Side-chain changes in an antibody Fv modelled against Psyc_0793

The starting design was an antibody Fv set across a helical surface and a neighboring loop of the nucleoid-associated protein Psyc_0793. All structures and binding effects described here were calculated, and none was measured.

Target: MNIQALMQQAQTMQKKVEANVENAKKDLANKEVHAEAGSGLVKVTMTGRHVVKRLTIDPSLLEDEPDMIEDLIAAAINDAVRQADELYETTMAGATSGMGLPPGMQGMF

Starting design: VH: EVQLVESGGGLVQPGGSLRLSCEASEIDFYYYDYNWVRQAPGKGLEWVSIIGVLGRTSYADSVKGRFTISRDNSKNTMYLQMNSLRAEDTAVYYCARASNILYLGFWGQGTLVTVSS VL: QSVLTQPPSVSAAPGQKVTISCSGSSSKSGKIFVSWYQQLPGTAPKLLIYDNKKLASGIPDRFSGSKSGTSATLGITGLQTGDEADYYCGTFLFSKGITVFGGGTKLTVL

The two are predicted to dock like this:
Amino acid sequence: MNIQALMQQAQTMQKKVEANVENAKKDLANKEVHAEAGSGLVKVTMTGRHVVKRLTIDPSLLEDEPDMIEDLIAAAINDAVRQADELYETTMAGATSGMGLPPGMQGMF
Amino acid sequence: EVQLVESGGGLVQPGGSLRLSCEASEIDFYYYDYNWVRQAPGKGLEWVSIIGVLGRTSYADSVKGRFTISRDNSKNTMYLQMNSLRAEDTAVYYCARASNILYLGFWGQGTLVTVSS
Amino acid sequence: QSVLTQPPSVSAAPGQKVTISCSGSSSKSGKIFVSWYQQLPGTAPKLLIYDNKKLASGIPDRFSGSKSGTSATLGITGLQTGDEADYYCGTFLFSKGITVFGGGTKLTVL
């Protein structure tokens, strides 16, 4: 295989990886994770692109200390972010699998 | 897997001070609330203090005004500054990570503090 | 931290069932979430049960939790000698933003 053919093969691979990654990012916007804190007293639905779609707060929390409500909301949001990050890693691993990318490069896009 | 490692325990005289550390491994430390729980020899568990992601701190009445919890997210480390130590503060001190605030899902192995003349 | 009451000890033979009670929970709006911890001799505590009845990761289903009224119960079936430990209930007090533990129960497997 000559140098020109190797360079064209690399360029074709790069374009295919870029297309798969772009499609995976579009798919992530439509995937959802469901997080909660305080045994469901606060619930969050978040997309794979970190958009909050729903936040539910049990009305009985209005009887609690204000700092506790804020702490529960923060915990639920952080749990949603962790789940969305995992969904991103899984989705990007699928988009780049079988292309011979080293471990760790799959998240560079 | 979360690993929590306490350090800084030792022998100290009454009225003295110690600073305990809890280092978390392989985890986004800044996403979680952290607690100190102690256990005197032959006794049950006693909750001591919490530090939350939003900066909330709370203390057991038995240590309020003497102990200060803090965290350094850049080092994945929580601290307990213990001042004006008393014999009744003698205990194994555990670091514990709260999961969704309500329960302590992960525990360190503990560090022994002995307060004795 | 004496707001949760547990029996100081319980015992049963291998293969039997035992229950451990925890009482003193708040009655306000039912916002009470009990957790259970196992402490094997010479080791740190380990979470067994959270949210009254949910098994922590890696805990066998012969451990169970329940809540009825102002009381919570840890159940252990098919007792093994390795279950011999101290058991603590705990709860988060929303009104104070703190955690409290029961006094602990020593389980002896005879």

Numbering is sequential along each chain. Binder residues carry VH or VL, and all others belong to the target. VH Ile101 lay against helical Asp71, Leu72 and Ala75, while VH Arg56 paired with Asp71. VH Tyr31 and VH Tyr32 reached Arg82, VH Leu102 covered the Gly38–Ser39 loop, and VL aromatics met Leu41 and Met68. Each variant was compared with the baseline, the best design up to that point.

Mutating VH aspartate 28 to asparagine and VL glycine 97 to arginine was predicted to improve binding. VH Asn28 now grazed Arg82, VL Arg97 brushed Asp67 and Met68, and VH Arg56 gained a salt bridge to Asp67. Added positive charge plausibly suited this acidic helix, though neither mutation was tested alone. Both entered the baseline.

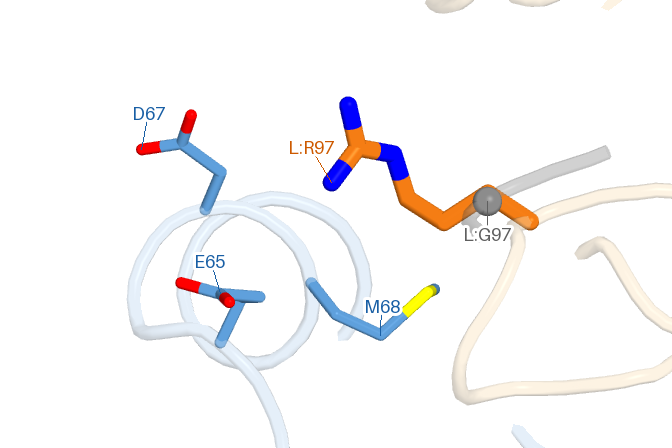
VL glycine 97 to arginine near Glu65, Asp67 and Met68, with the old side chain gray, the new orange and target residues blue. Dashes in these pictures mark polar contacts in a single prediction; the discussion ignores those that don't recur across predictions.

VH arginine 56 to histidine, with VL lysine 31 to glutamine, came out behind in the prediction. Histidine hydrogen-bonded to Asp71 but gave up salt bridges to Asp67, Glu70 and Asp71. Glutamine lost the lysine's contacts with Leu41, Ser60 and Asp64. Both sites probably wanted a positive charge.

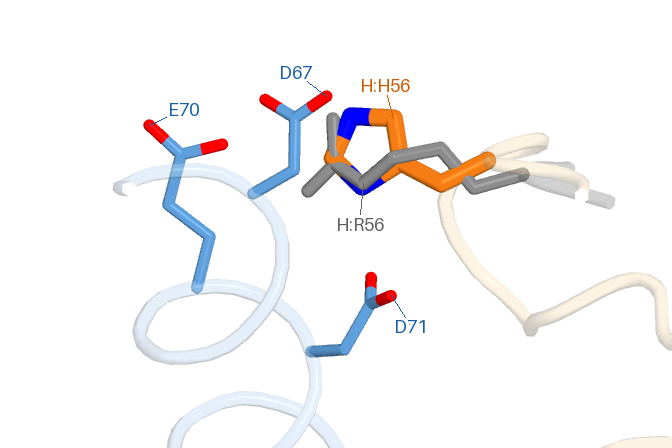
VH arginine 56 to histidine beside Asp67, Glu70 and Asp71.

VL serine 29 to alanine and VL lysine 31 to arginine were predicted to be tolerated, leaving the baseline in place. VL position 29 had no stable contact either way. Arginine let go of Ser60 but preserved the Leu41 packing and Asp64 salt bridge, apparently an adequate substitute.

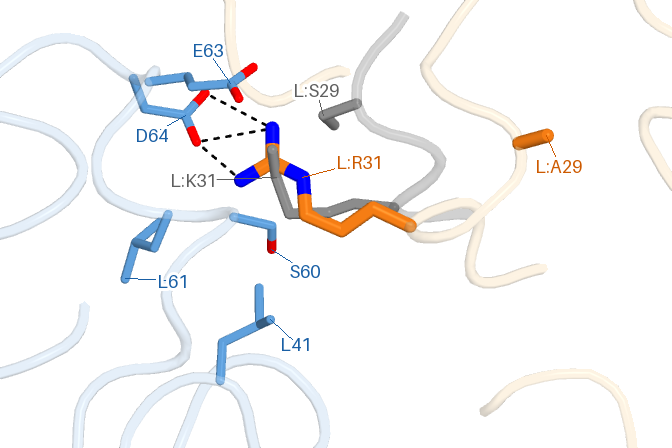
VL lysine 31 to arginine and VL serine 29 to alanine, with Leu41, Ser60 and Asp64.

Pairing VH tyrosine 31 to lysine with VL lysine 31 to arginine was computed to be unfavorable. VH Lys31 formed a salt bridge to Asp85 but abandoned the tyrosine's packing on Arg82. Since the VL mutation had seemed harmless, the likelier cause was that loss, or a positive charge near Arg82.

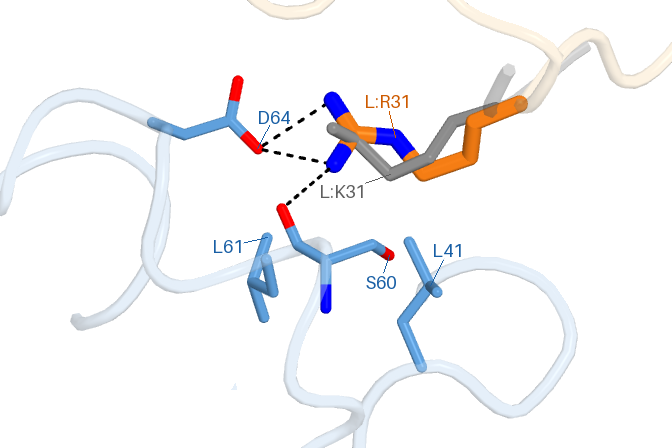
VL lysine 31 to arginine near Leu41, Ser60, Leu61 and Asp64.

The variant carrying VL aspartate 51 to isoleucine and VL phenylalanine 92 to leucine was predicted to diminish binding. Isoleucine removed a like-charge approach to Glu36 but could not hydrogen-bond to Ser39, and leucine scarcely reached Met68, where the ring had packed. These losses seemingly outweighed the electrostatic relief.

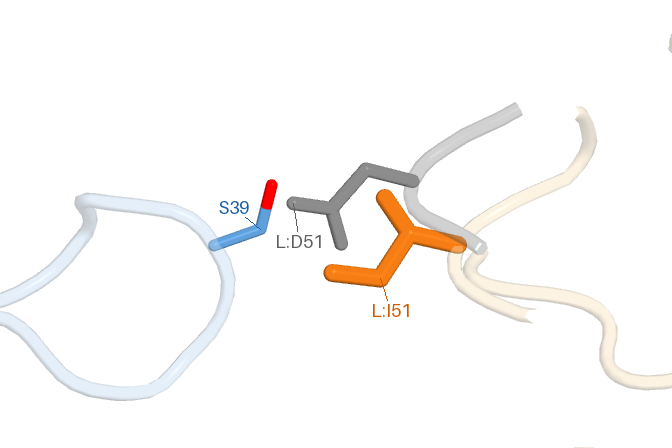
VL aspartate 51 to isoleucine beside Ser39.

Changing VH tyrosine 30 to phenylalanine and VH valine 53 to alanine left predicted binding about the same, and neither was kept. Only glancing contacts disappeared, with Asn78 for both and Ala74 for the valine, suggesting that these contributed little.

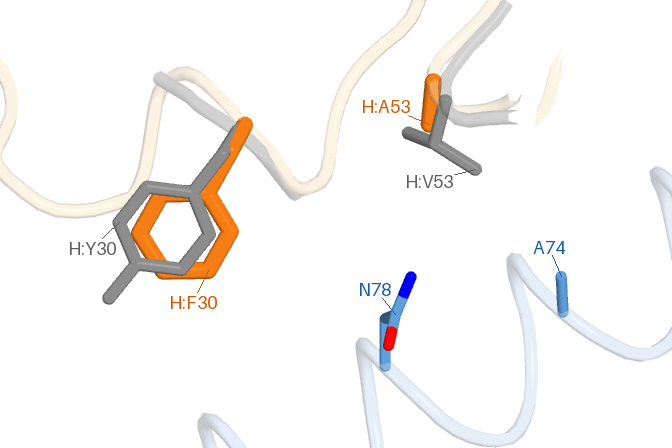
VH valine 53 to alanine and VH tyrosine 30 to phenylalanine near Ala74 and Asn78.

VH valine 53 to serine, combined with VL aspartate 51 to tyrosine, was predicted to be severely damaging. No reliable binding arrangement emerged, so new contacts could not be read. Because alanine had been accepted at VH position 53, suspicion fell more on the bulky ring replacing the aspartate that had bonded to Ser39.

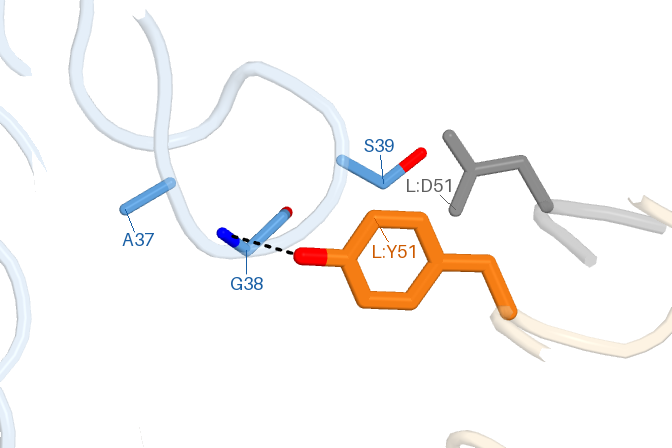
VL aspartate 51 to tyrosine with Ala37, Gly38 and Ser39.

VL phenylalanine 33 to proline and VL phenylalanine 94 to tyrosine were together predicted to impair binding. Tyrosine retained the packing on Leu41, Met68 and Leu72 and added a hydrogen bond to the Gly38 backbone. Proline, however, lost Leu41, and VL Lys31 slipped off Leu41 and Ser60, perhaps because proline reshaped their shared loop.

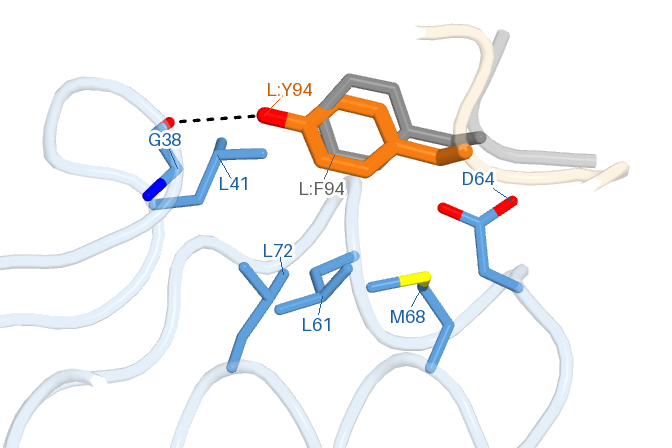
VL phenylalanine 94 to tyrosine among Gly38, Leu41, Met68 and Leu72.

With VH tyrosine 31 to serine and VH asparagine 100 to aspartate, the design came out ahead in the prediction. Serine replaced ring packing on Arg82 with side-chain and backbone hydrogen bonds, and VH Asn28 and VH Tyr32 settled against that arginine. Aspartate relinquished a hydrogen bond to Glu36 but bonded to the backbone of both Gly38 and Ser39, as suits a carboxylate facing loop amides. Either could have helped, and both joined the baseline.

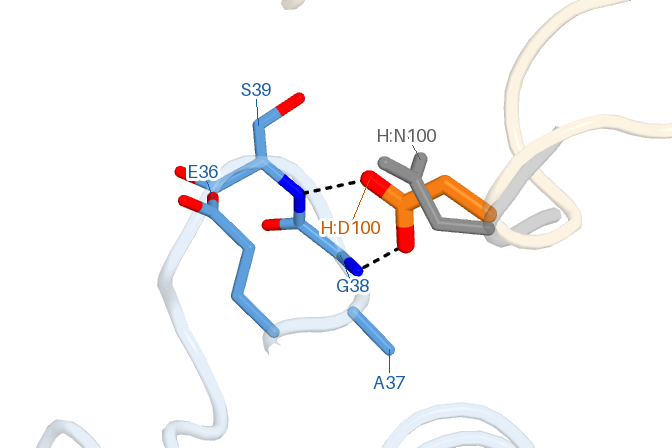
VH asparagine 100 to aspartate beside Glu36, Ala37, Gly38 and Ser39.

VH valine 53 to tyrosine, alongside VH leucine 102 to isoleucine, was computed to be strongly unfavorable. Isoleucine still covered Gly38 and Ser39. Tyrosine pressed on Ala74, while VH Leu54 lost Glu70 and Asp71, and VH Ser31 lost its backbone bond to Arg82. The ring may have pushed these loops off the helix.

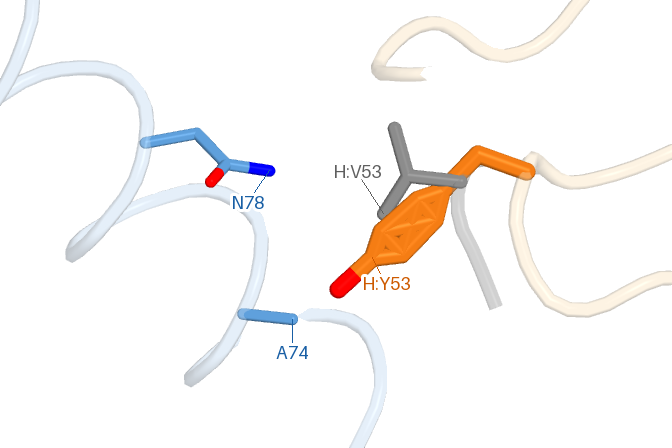
VH valine 53 to tyrosine near Ala74 and Asn78.

Introducing VH leucine 102 to arginine and VL phenylalanine 92 to isoleucine was predicted to impair binding greatly. The complex could not be modelled with confidence, leaving the cause unresolved. The original residues had supplied nonpolar packing on the Gly38–Ser39 loop and Met68, respectively.

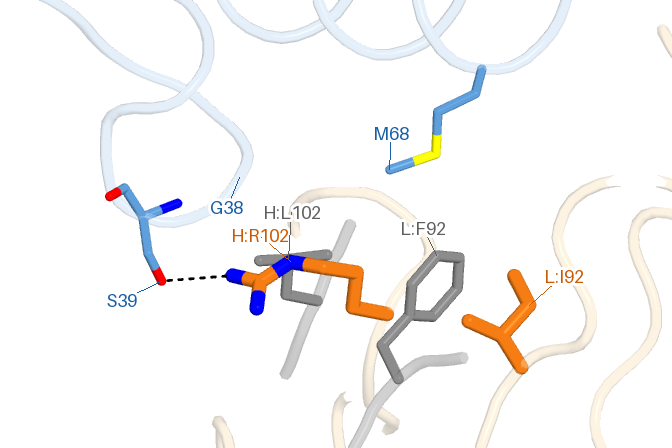
VH leucine 102 to arginine and VL phenylalanine 92 to isoleucine, with Gly38, Ser39 and Met68.

VH isoleucine 101 to valine, with VL lysine 31 to arginine, made little difference to the prediction and was not adopted. Valine kept Leu72 but withdrew from Met68, Asp71 and Ala75. The arginine again held Asp64, and a new hydrogen bond from VH Tyr103 to Ser39 may have offset the lost packing.

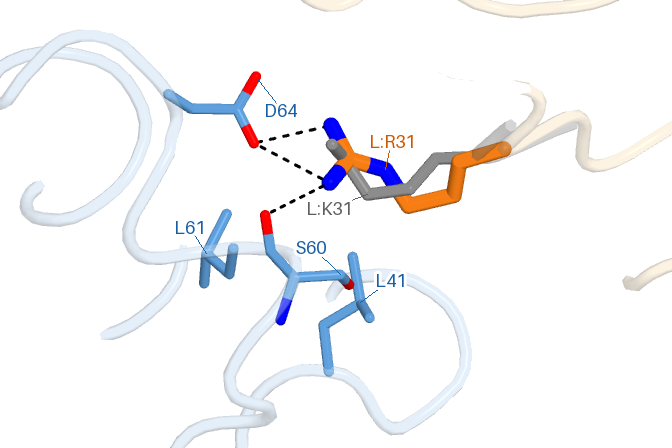
VL lysine 31 to arginine with Leu41, Ser60, Leu61 and Asp64.

Mutations of VH serine 31 to lysine and VH valine 53 to arginine were predicted to diminish binding. The arginine packed on Ala74 and Ala75, and the lysine held Asn78, but VH positions 28, 31 and 32 all lost Arg82. Repulsion from that arginine would fit both variants with lysine here, although crowding at VH position 53 was also possible.

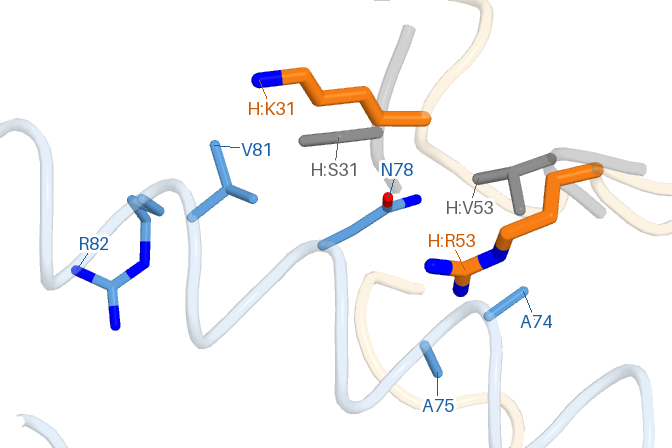
VH serine 31 to lysine and VH valine 53 to arginine near Ala74, Ala75, Asn78 and Arg82.

The combination of VH aspartate 100 to glutamate and VL arginine 97 to lysine came out behind in the prediction. Glutamate kept the loop hydrogen bonds but carried its charge close to Glu36. Lysine packed on Asp67 and Met68 without the arginine's salt bridge to Asp71, and VH Arg56 lost Asp67. Charge conservation alone seemed insufficient.

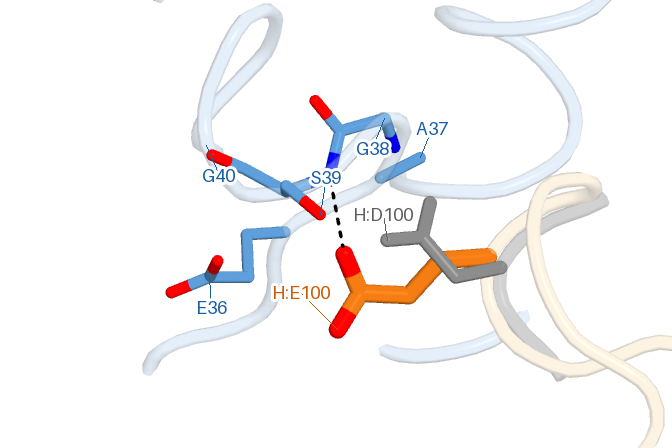
VH aspartate 100 to glutamate along the segment from Glu36 to Gly40.

VH glycine 52 to phenylalanine, with VL lysine 31 to arginine, was predicted to boost binding. The ring packed on Asp71 where glycine had made no steady contact, displacing VH Leu54 from that residue, and VL Arg97 gained Met68 packing and a salt bridge to Asp67. VL Arg31 kept Leu41 and Asp64 and had appeared neutral earlier, making the ring the probable contributor. Both passed into the baseline.

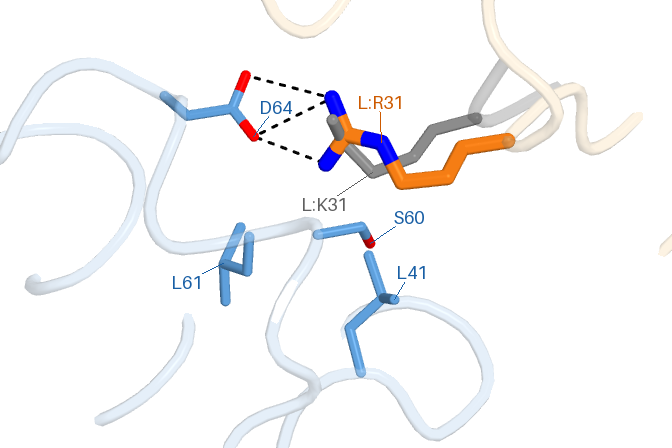
VL lysine 31 to arginine beside Leu41, Ser60, Leu61 and Asp64.

VH alanine 98 to glycine and VH isoleucine 101 to valine were predicted to be tolerated, and the baseline stood. VH position 98 never steadily touched the target. Valine only skimmed Leu72, and the contacts did not explain why losing so much packing cost so little.

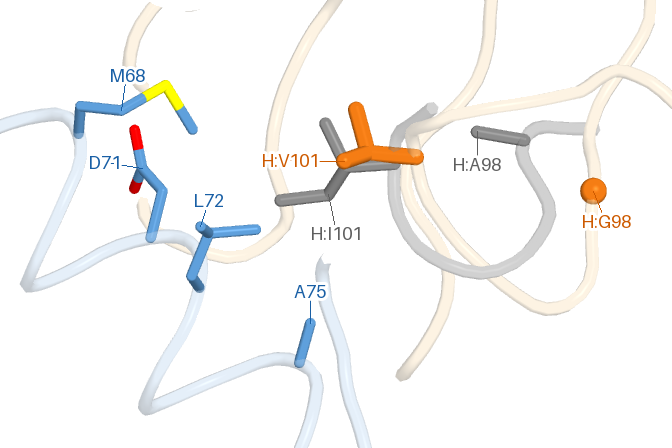
VH isoleucine 101 to valine and VH alanine 98 to glycine, with Met68, Asp71, Leu72 and Ala75.

The best design thus carried VH Asn28, Ser31, Phe52 and Asp100, with VL Arg31 and Arg97. It came out far ahead of the start in the prediction, with a confidently modelled interface.

Final design: VH: EVQLVESGGGLVQPGGSLRLSCEASEINFYSYDYNWVRQAPGKGLEWVSIIFVLGRTSYADSVKGRFTISRDNSKNTMYLQMNSLRAEDTAVYYCARASDILYLGFWGQGTLVTVSS VL: QSVLTQPPSVSAAPGQKVTISCSGSSSKSGRIFVSWYQQLPGTAPKLLIYDNKKLASGIPDRFSGSKSGTSATLGITGLQTGDEADYYCGTFLFSKRITVFGGGTKLTVL

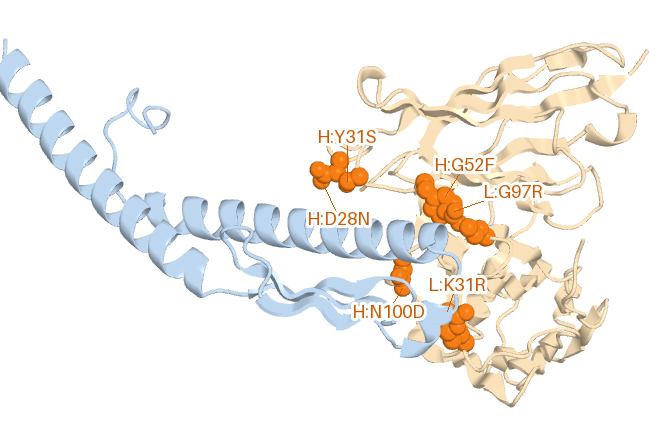
The final complex, with the target pale blue, the binder pale orange and side chains differing from the start as orange spheres.

Overall, the predictions favored arginine at VH 56 and VL 97 against acidic Asp67, Glu70 and Asp71, and lysine or arginine at VL 31 against Asp64. They favored phenylalanine at VH 52 over Asp71, aromatics at VL 33, 92 and 94 around Ser39, Leu41 and Met68, and isoleucine or valine at VH 101. The Gly38–Ser39 loop suited aspartates at VH 100 and VL 51 with leucine at VH 102, while Arg82 suited uncharged polar partners at VH 28, 31 and 32. Since mutations came in pairs, these preferences remained inferences. The predictions argued against lysine at VH 31, bulk at VH 53, a longer acid near Glu36, proline at VL 33, and removing the positive charges that faced the target's acidic residues.